# A Nanobody Interface with Pecan Translation Factor IF5A

The target was a translation elongation factor IF5A C-terminal domain-containing protein from pecan (Carya illinoinensis), possibly a single domain of it.

Target sequence: MDQVPHVSRTGDQLIDISEDGFVSLLMDNGDTKDDLRLPTDDNLLGKIKDGFGEGKDLVLSVMSAMWEERICALKDIGPKN

Starting nanobody (VHH) sequence: EVQLVESGGGLVQAGGSLRLFCAASGFISSSSYSSWLRQAPGKRREWVALISKHGRPFYADSVKDRFTISRDNAKNTVSLQMNSLKPEDTAIYFCARDDHPRGRAYFGEYKYWGQGTQVTVSS

Computed backbone of the complex, before any changes:
Amino acid sequence: MDQVPHVSRTGDQLIDISEDGFVSLLMDNGDTKDDLRLPTDDNLLGKIKDGFGEGKDLVLSVMSAMWEERICALKDIGPKN
Amino acid sequence: EVQLVESGGGLVQAGGSLRLFCAASGFISSSSYSSWLRQAPGKRREWVALISKHGRPFYADSVKDRFTISRDNAKNTVSLQMNSLKPEDTAIYFCARDDHPRGRAYFGEYKYWGQGTQVTVSS
Repeated sequence: MDQVPHVSRTGDQLIDISEDGFVSLLMDNGDTKDDLRLPTDDNLLGKIKDGFGEGKDLVLSVMSAMWEERICALKDIGPKN
Repeated sequence: EVQLVESGGGLVQAGGSLRLFCAASGFISSSSYSSWLRQAPGKRREWVALISKHGRPFYADSVKDRFTISRDNAKNTVSLQMNSLKPEDTAIYFCARDDHPRGRAYFGEYKYWGQGTQVTVSS
């Protein structure tokens, strides 16, 4: 409890999922990330794919630590943008 | 070479509507998404809207529910329907595309840009 880790989390909107398992994410300022892979956790992966396939607006939690970024959670699911 | 050309800008009274078009010649990448950005006098360029290659639209909070981005793949065009225009929407509007599928597109760093079209909203 006595150390502040160098970890940040952002909520980025899911734009697209590629056939080879990468995602395209949109940040609030309009910047995009196209270099992150889908998570390997089956439950999280399933929720992301199901929500995207149904046309829902997904916000993914992206954890950034130690020069790495990864999708770590599904933060929000909306019916439209 | 790839060229993007915006059209449809003009002068309109507040509350009015305009429809912008972005035509592309020589499309190179099927993995790109299309964006509209704008730059008001004395301000930094800001993102307005993005549409994915599959037609999923995304909007900045300032234009949400007033602007609609759409894509016509048969005509190789992207459009921006702007309703309920406000004086603060006055800007040069640019269409842009990014075809770096495994990279990042930082603010203002899209690979392909049009020359812009002026939108002026009078009060």

The site lay mainly on the target's strands and loops, where Leu14, Ile15, Phe22 and Leu26 sat among the acidic Asp16, Asp20, Asp31, Asp34 and Asp35; a helix contributed Phe52. All structures and binding outcomes here were computed, not measured. Numbering is sequential along each chain rather than by an antibody scheme. Each variant changed the binder and was compared with the best design so far, called the reference.

## The strand face and its acidic border

In P57S+F58V+R102N, CDR2 lost Pro57, which had no stable contact, and Phe58, which lay against target Gln13, Leu14, Ile15 and Leu26. CDR3 lost Arg102, which paired with target Asp20 and touched Phe22. The variant proved a heavy loser in predicted binding. It could not be placed reliably on the target; lost aromatic packing and a lost salt bridge were both plausible causes.

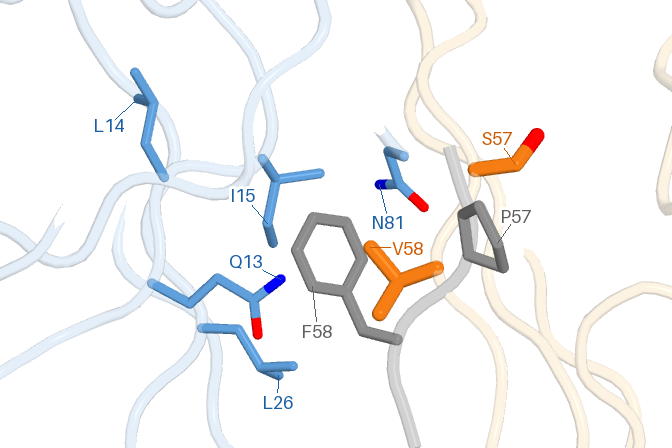
F58V+P57S near target Gln13, Leu14, Ile15 and Leu26, with old side chains gray, new ones orange and target residues blue. The close-ups each come from a single predicted structure, whose polar contacts are dashed; the text follows the consensus of the predictions, so the two can differ.

R104G removed a CDR3 arginine that formed salt bridges with target Asp35 and Glu69 while lying against the like-charged Lys33. With this modification, predicted affinity fell. Glycine only grazed Asp35, and binder Tyr33 lost its hold on target Asp34, suggesting that the arginine's attractions had outweighed any repulsion.

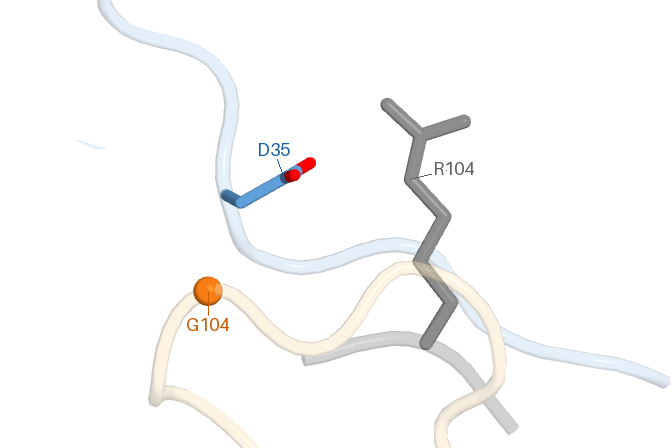
R104G beside target Asp35, with the old binder overlaid on the new pose.

Y33R+H54R replaced CDR1 Tyr33, which touched target Ile15 and hydrogen-bonded to Thr32 and Asp34, and CDR2 His54, which scarcely reached Asp16. Carrying both, the binder was predicted to gain affinity, and it became the reference. Arg33 kept the Thr32 bond and formed a salt bridge with Asp34, while Arg54 paired with Asp16 and rested against target Phe52. Charge complementarity probably explained the joint gain.

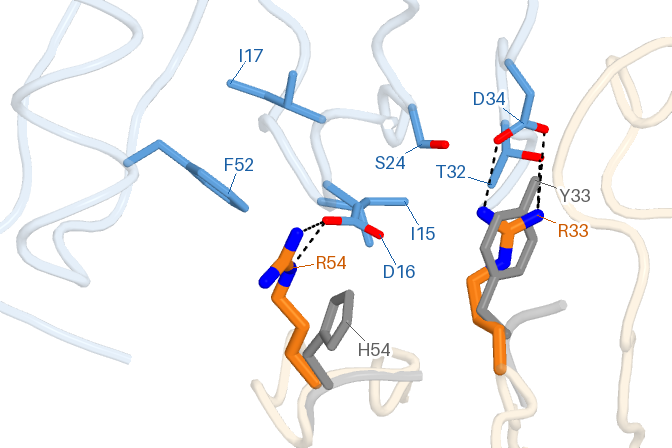
Y33R+H54R among target Asp16, Thr32, Asp34 and Phe52.

L50F+R54Q+A105S altered that Arg54, along with CDR2 Leu50, loosely touching target Ile15, Leu26 and Thr32, and CDR3 Ala105, whose backbone bonded to Thr32. Against the reference, the variant ranked lower for predicted binding. Phe50 settled against Ile15 and Leu26, but Gln54 offered Asp16 only a hydrogen bond and Ser105 had no lasting contact. The added packing apparently could not repay the polar losses.

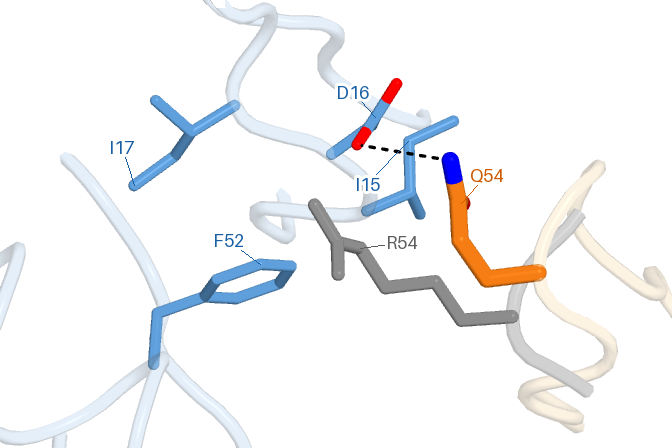
R54Q near target Asp16 and Phe52.

R102L+F107V replaced two CDR3 residues: Arg102, paired with target Asp20, and Phe107, resting on Asp31. This combination was a predicted loser. Leu102 lay against target Asp16 and Ser18, while Val107 merely skimmed Thr32, Lys33 and Asp35. Exchanging a salt bridge for hydrocarbon on an acidic surface may have contributed.

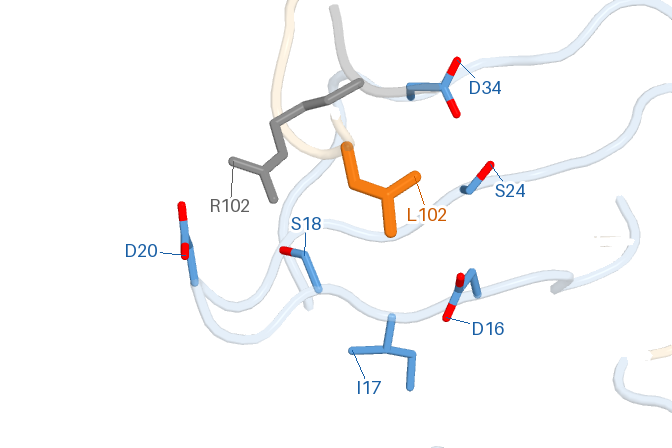
R102L near target Asp16, Ser18 and Asp20.

S32H+R33Q+F107V combined the same Phe107 change with two in CDR1, at Ser32, which had no steady partner, and Arg33, which held target Thr32 and Asp34. So modified, the binder lost computed affinity. Val107 now engaged target Gly30 and Asp31, and Gln33 kept the Thr32 hydrogen bond, leaving the missing Asp34 salt bridge as a likely cause.

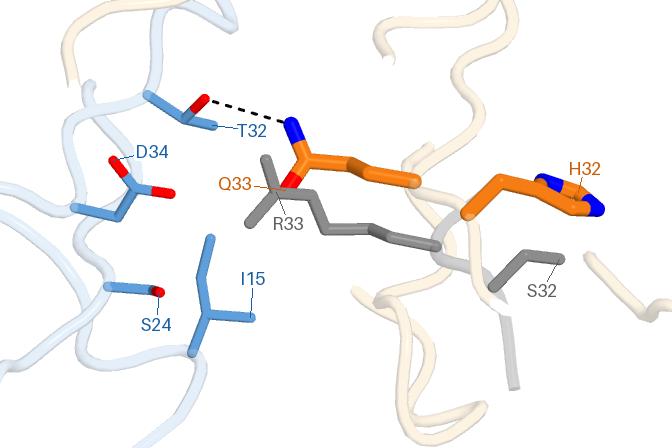
R33Q+S32H near target Thr32 and Asp34.

P101R replaced a CDR3 proline in marginal contact with target Asp34. With this arginine, affinity was expected to hold steady. Arg101 found no stable partner, suggesting that positive charge offered little unless it reached a carboxylate.

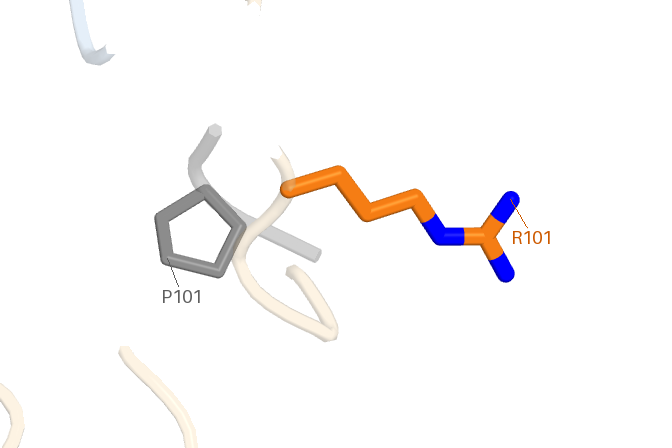
P101R, with the old binder overlaid on the new pose and no target residue close enough to draw.

R33N+R54G+F58Y replaced the arginines paired with target Asp34 and Asp16 and added a hydroxyl to the ring covering the Ile15 patch. Benchmarked against the reference, it ranked lower for modelled binding. Tyr58 retained most of the packing and bonded to the backbone of target Leu14, but Asn33 and Gly54 made only slight contact. The lost salt bridges seemed the likelier explanation.

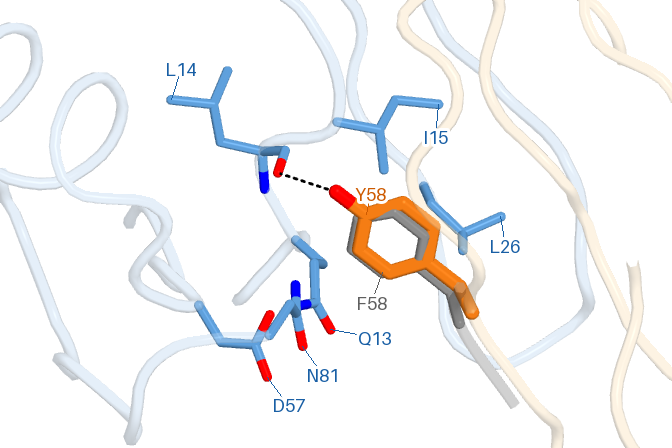
F58Y against target Gln13, Leu14, Ile15 and Leu26.

F58D+P101R+G108Y changed that ring again, together with CDR3 Pro101 and Gly108, which brushed target Asp34 and the Asp31–Thr32 pair, respectively. The prediction made it a loser by a wide margin. No dependable binding geometry emerged. A carboxylate would suit the hydrophobic patch poorly, although a bulky Tyr108 might also have disturbed CDR3.

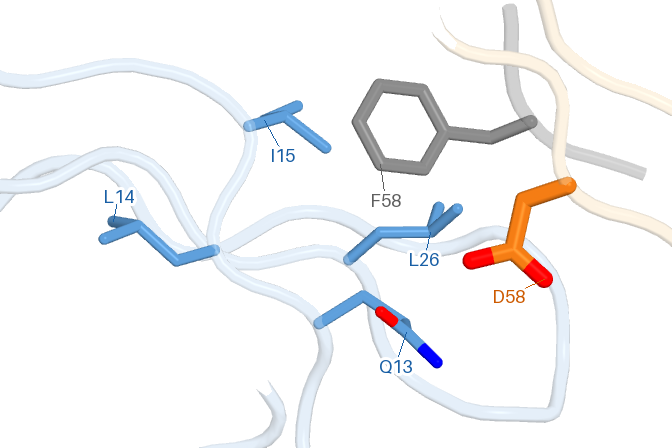
F58D with target Gln13, Leu14, Ile15 and Leu26.

## Around the target's Asp31–Asp35 segment

P57Q+F107Y altered the unengaged Pro57 and the phenylalanine lying on target Asp31. These changes left predicted affinity about level. Gln57 grazed target Asn81, Tyr107 made only light contacts around Asp31, and binder Arg33 lost its bond to target Thr32. Neither new polar group appeared to find a useful partner.

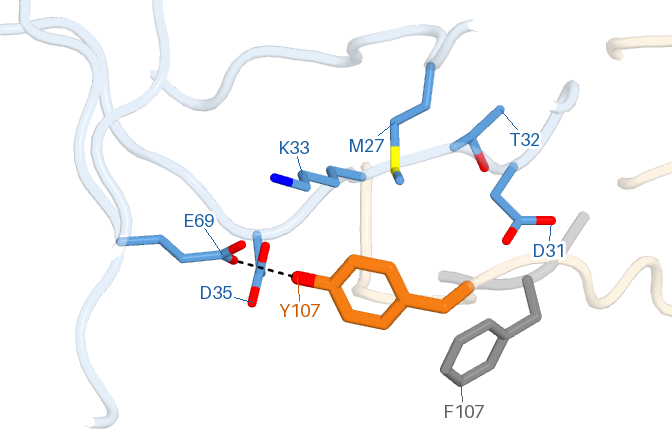
F107Y near target Asp31, Thr32, Lys33 and Asp35.

P101N+Y106R replaced Pro101, at the edge of target Asp34, and CDR3 Tyr106, which leaned on Lys33. A binder bearing both was predicted to keep roughly the same affinity. Asn101 made no stable contact, while Arg106 paired with target Glu69 but sat near the positive Lys33. Binder Arg104 took over target Asp20 from Arg102, and some packing by Trp47 and Phe58 disappeared, so gains and losses probably cancelled.

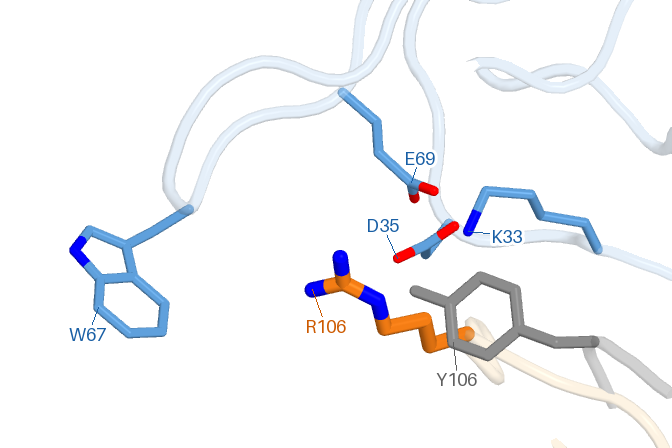
Y106R near target Lys33, Asp35 and Glu69, with the old binder overlaid.

R33Y restored the original tyrosine in place of the arginine holding target Thr32 and Asp34. It ranked below the reference for predicted binding. Tyr33 hydrogen-bonded to target Ser24 and Asp34 but could form no salt bridge. This single change isolated the value of Arg33, most plausibly its charge.

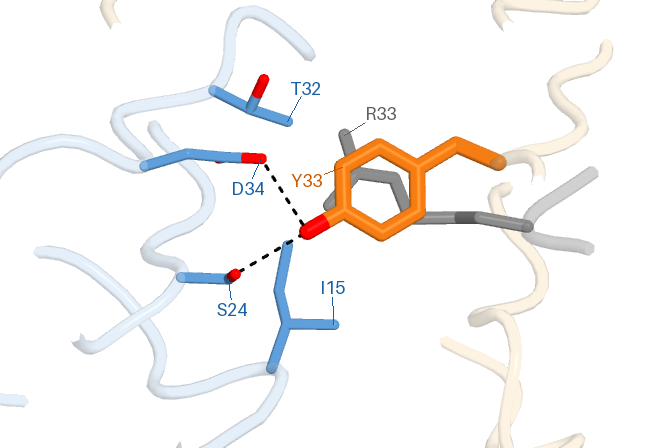
R33Y among target Ile15, Ser24, Thr32 and Asp34.

Y106F removed the hydroxyl from the ring beside target Lys33. The change was neutral for computed binding. Phe106 lay against target Asp31 instead, and the hydroxyl seemed dispensable.

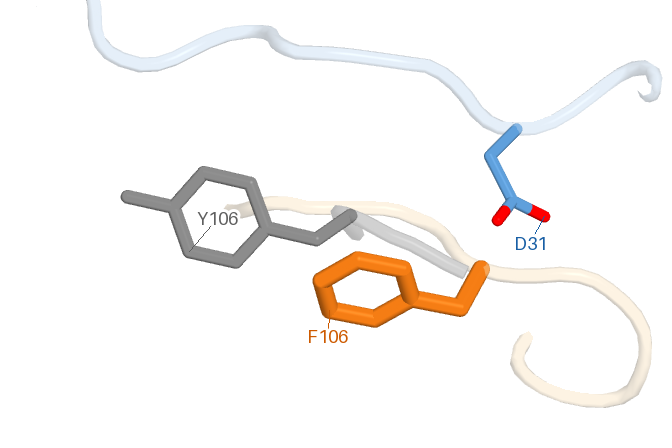
Y106F beside target Asp31, with the old binder overlaid.

L50R+G103K placed charges at Leu50, lightly touching target Ile15, Leu26 and Thr32, and CDR3 Gly103, just reaching Asp34 and Asp35. With these modifications, predicted affinity fell sharply. The binder adopted a different pose, with Arg50 bridging target Asp20 and Asp34 and Lys103 grazing Ile15. The long, charged side chains may not have fitted the original arrangement, and new salt bridges did not compensate.

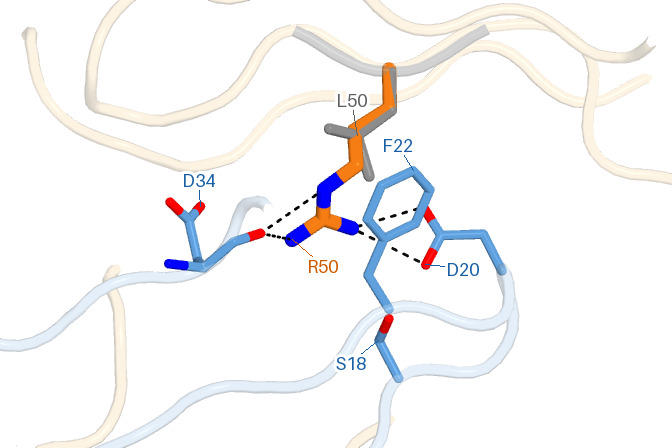
L50R near target Asp20, Phe22 and Asp34, with the old binder overlaid.

## CDR3 and neighbouring loop positions

S32H+G55S+A105T changed Ser32 and CDR2 Gly55, neither in steady contact, and Ala105, whose backbone bonded to target Thr32. With all three, affinity was expected to rise, and the variant became the reference. His32 and Ser55 remained unengaged, and Thr105 only brushed target Thr32 and Asp35. The contacts did not explain the gain.

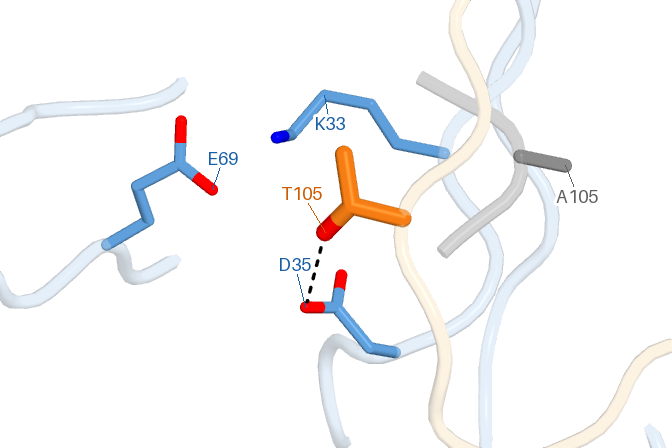
A105T near target Lys33, Asp35 and Glu69, with the old binder overlaid.

Y106Q replaced a tyrosine that now hardly reached target Asp31. The variant ranked about equally with the reference for predicted binding. Gln106 sat against Asp31, and binder Arg104 gained a salt bridge with target Asp35. Position 106 again appeared tolerant.

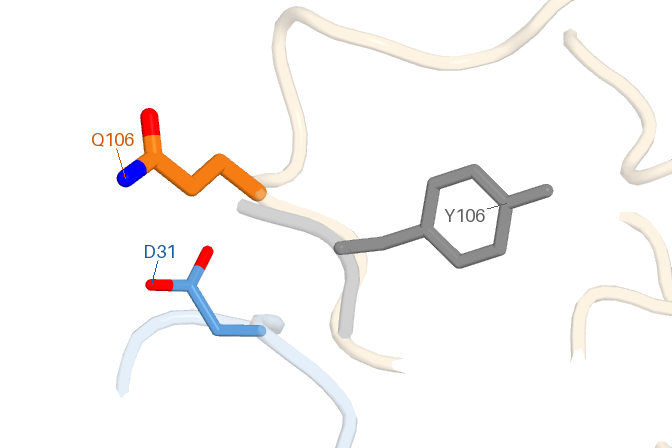
Y106Q beside target Asp31, with the old binder overlaid.

F107I exchanged a ring, by then in slight contact with target Asp31, for a branched aliphatic side chain. It was a predicted winner and became the reference. Ile107 fitted against target Gly30 and bonded to Asp31 through its backbone. Binder Arg33 switched its hydrogen bond from target Thr32 to Ser24, while binder His100 bonded to Thr32 and Arg102 to the Asp34 backbone. Isoleucine may have let CDR3 seat more closely.

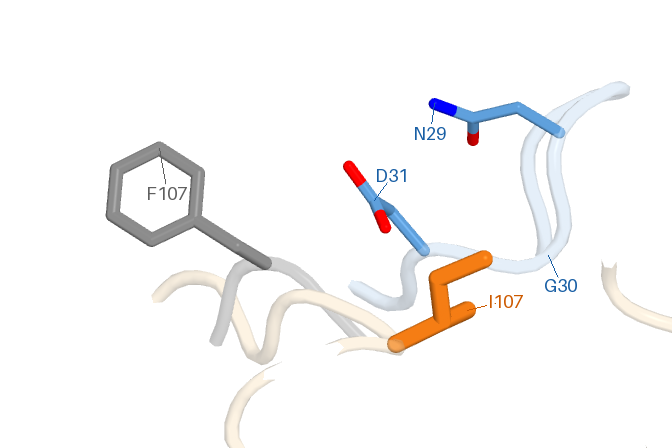
F107I beside target Asn29, Gly30 and Asp31.

H100G+T105I altered two CDR3 residues then hydrogen-bonded to target Thr32, the second from backbone to backbone. Thus modified, the binder declined in modelled affinity. Ile105 kept its backbone bond, but Gly100 made no lasting contact and binder Arg104 lost packing against target Asp31 and Lys33. Losing the histidine's bond, or loosening the loop with glycine, could have been responsible.

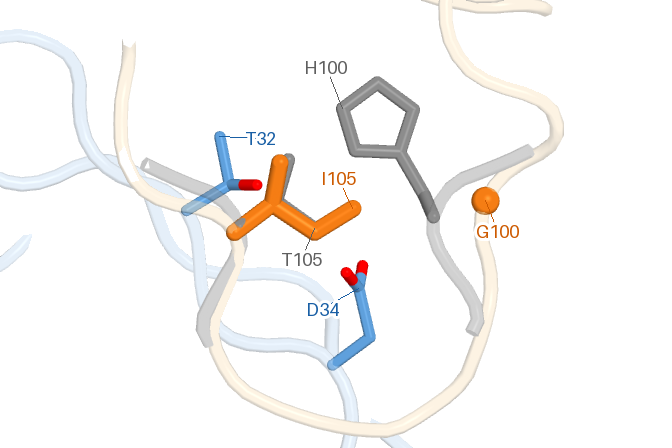
T105I+H100G near target Thr32 and Asp34.

S52Y+T105R+I107H replaced CDR2 Ser52, which grazed target Ile15, along with Thr105, bonded to Thr32, and Ile107, seated at Gly30 and Asp31. Carrying these changes, the binder was predicted to bind far more weakly. Tyr52 engaged target Ile15, Ser24 and Asp34, and Arg105 paired with Glu69, but His107 scarcely met Asp31 and binder Arg33 lost both Ser24 and Asp34. The tyrosine may have displaced Arg33 while CDR3 lost its backbone bonds at 105 and 107.

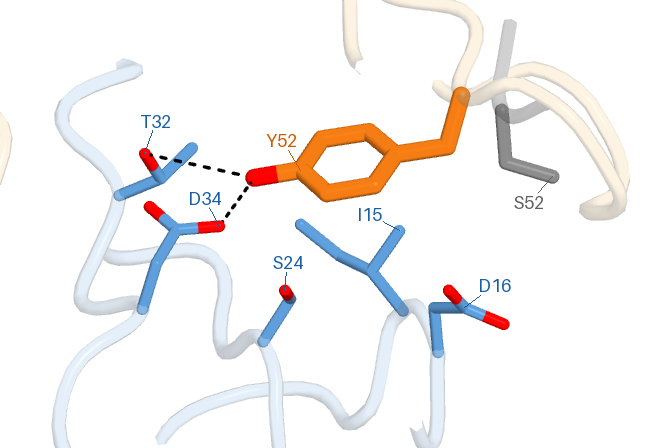
S52Y among target Ile15, Ser24 and Asp34.

## The interface as a whole

The best design carried S32H+Y33R+H54R+G55S+A105T+F107I. It ranked far above the start for predicted binding, although its modelled interface was only moderately confident.

Final sequence: EVQLVESGGGLVQAGGSLRLFCAASGFISSSHRSSWLRQAPGKRREWVALISKRSRPFYADSVKDRFTISRDNAKNTVSLQMNSLKPEDTAIYFCARDDHPRGRTYIGEYKYWGQGTQVTVSS

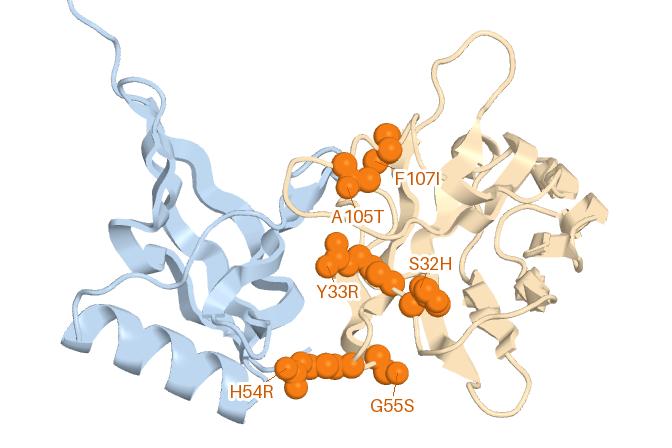
The final complex, with the target pale blue, the binder pale orange and side chains differing from the start as orange spheres.

The predictions favored a hydrophobic centre bordered by well-placed arginines. Binder Phe58, Leu50 and framework Trp47 covered the target's Ile15 and Leu26 patch, while binder Arg33, Arg54, Arg102 and Arg104 paired with target Asp34, Asp16, Asp20 and Asp31, respectively. Single changes supported Arg33 and Arg104; the evidence for positions 50, 54, 58 and 102 came only from combinations. Trp47 was never varied, nor was binder Arg56, which lay against target Phe52.

In CDR3, the predictions favored isoleucine over phenylalanine at 107, in a loop whose backbone bonded to target Asp34, Thr32 and Asp31 through Gly103, Thr105 and Ile107, with His100 also reaching Thr32. Binder positions 101 and 106 tolerated the replacements tried. The predictions argued against removing paired arginines and, less certainly because the changes came in groups, against charge at 50, 58 or 103 and bulk at 52 or 108. Positive charge appeared useful only where it met a target carboxylate without disturbing the rest of the interface.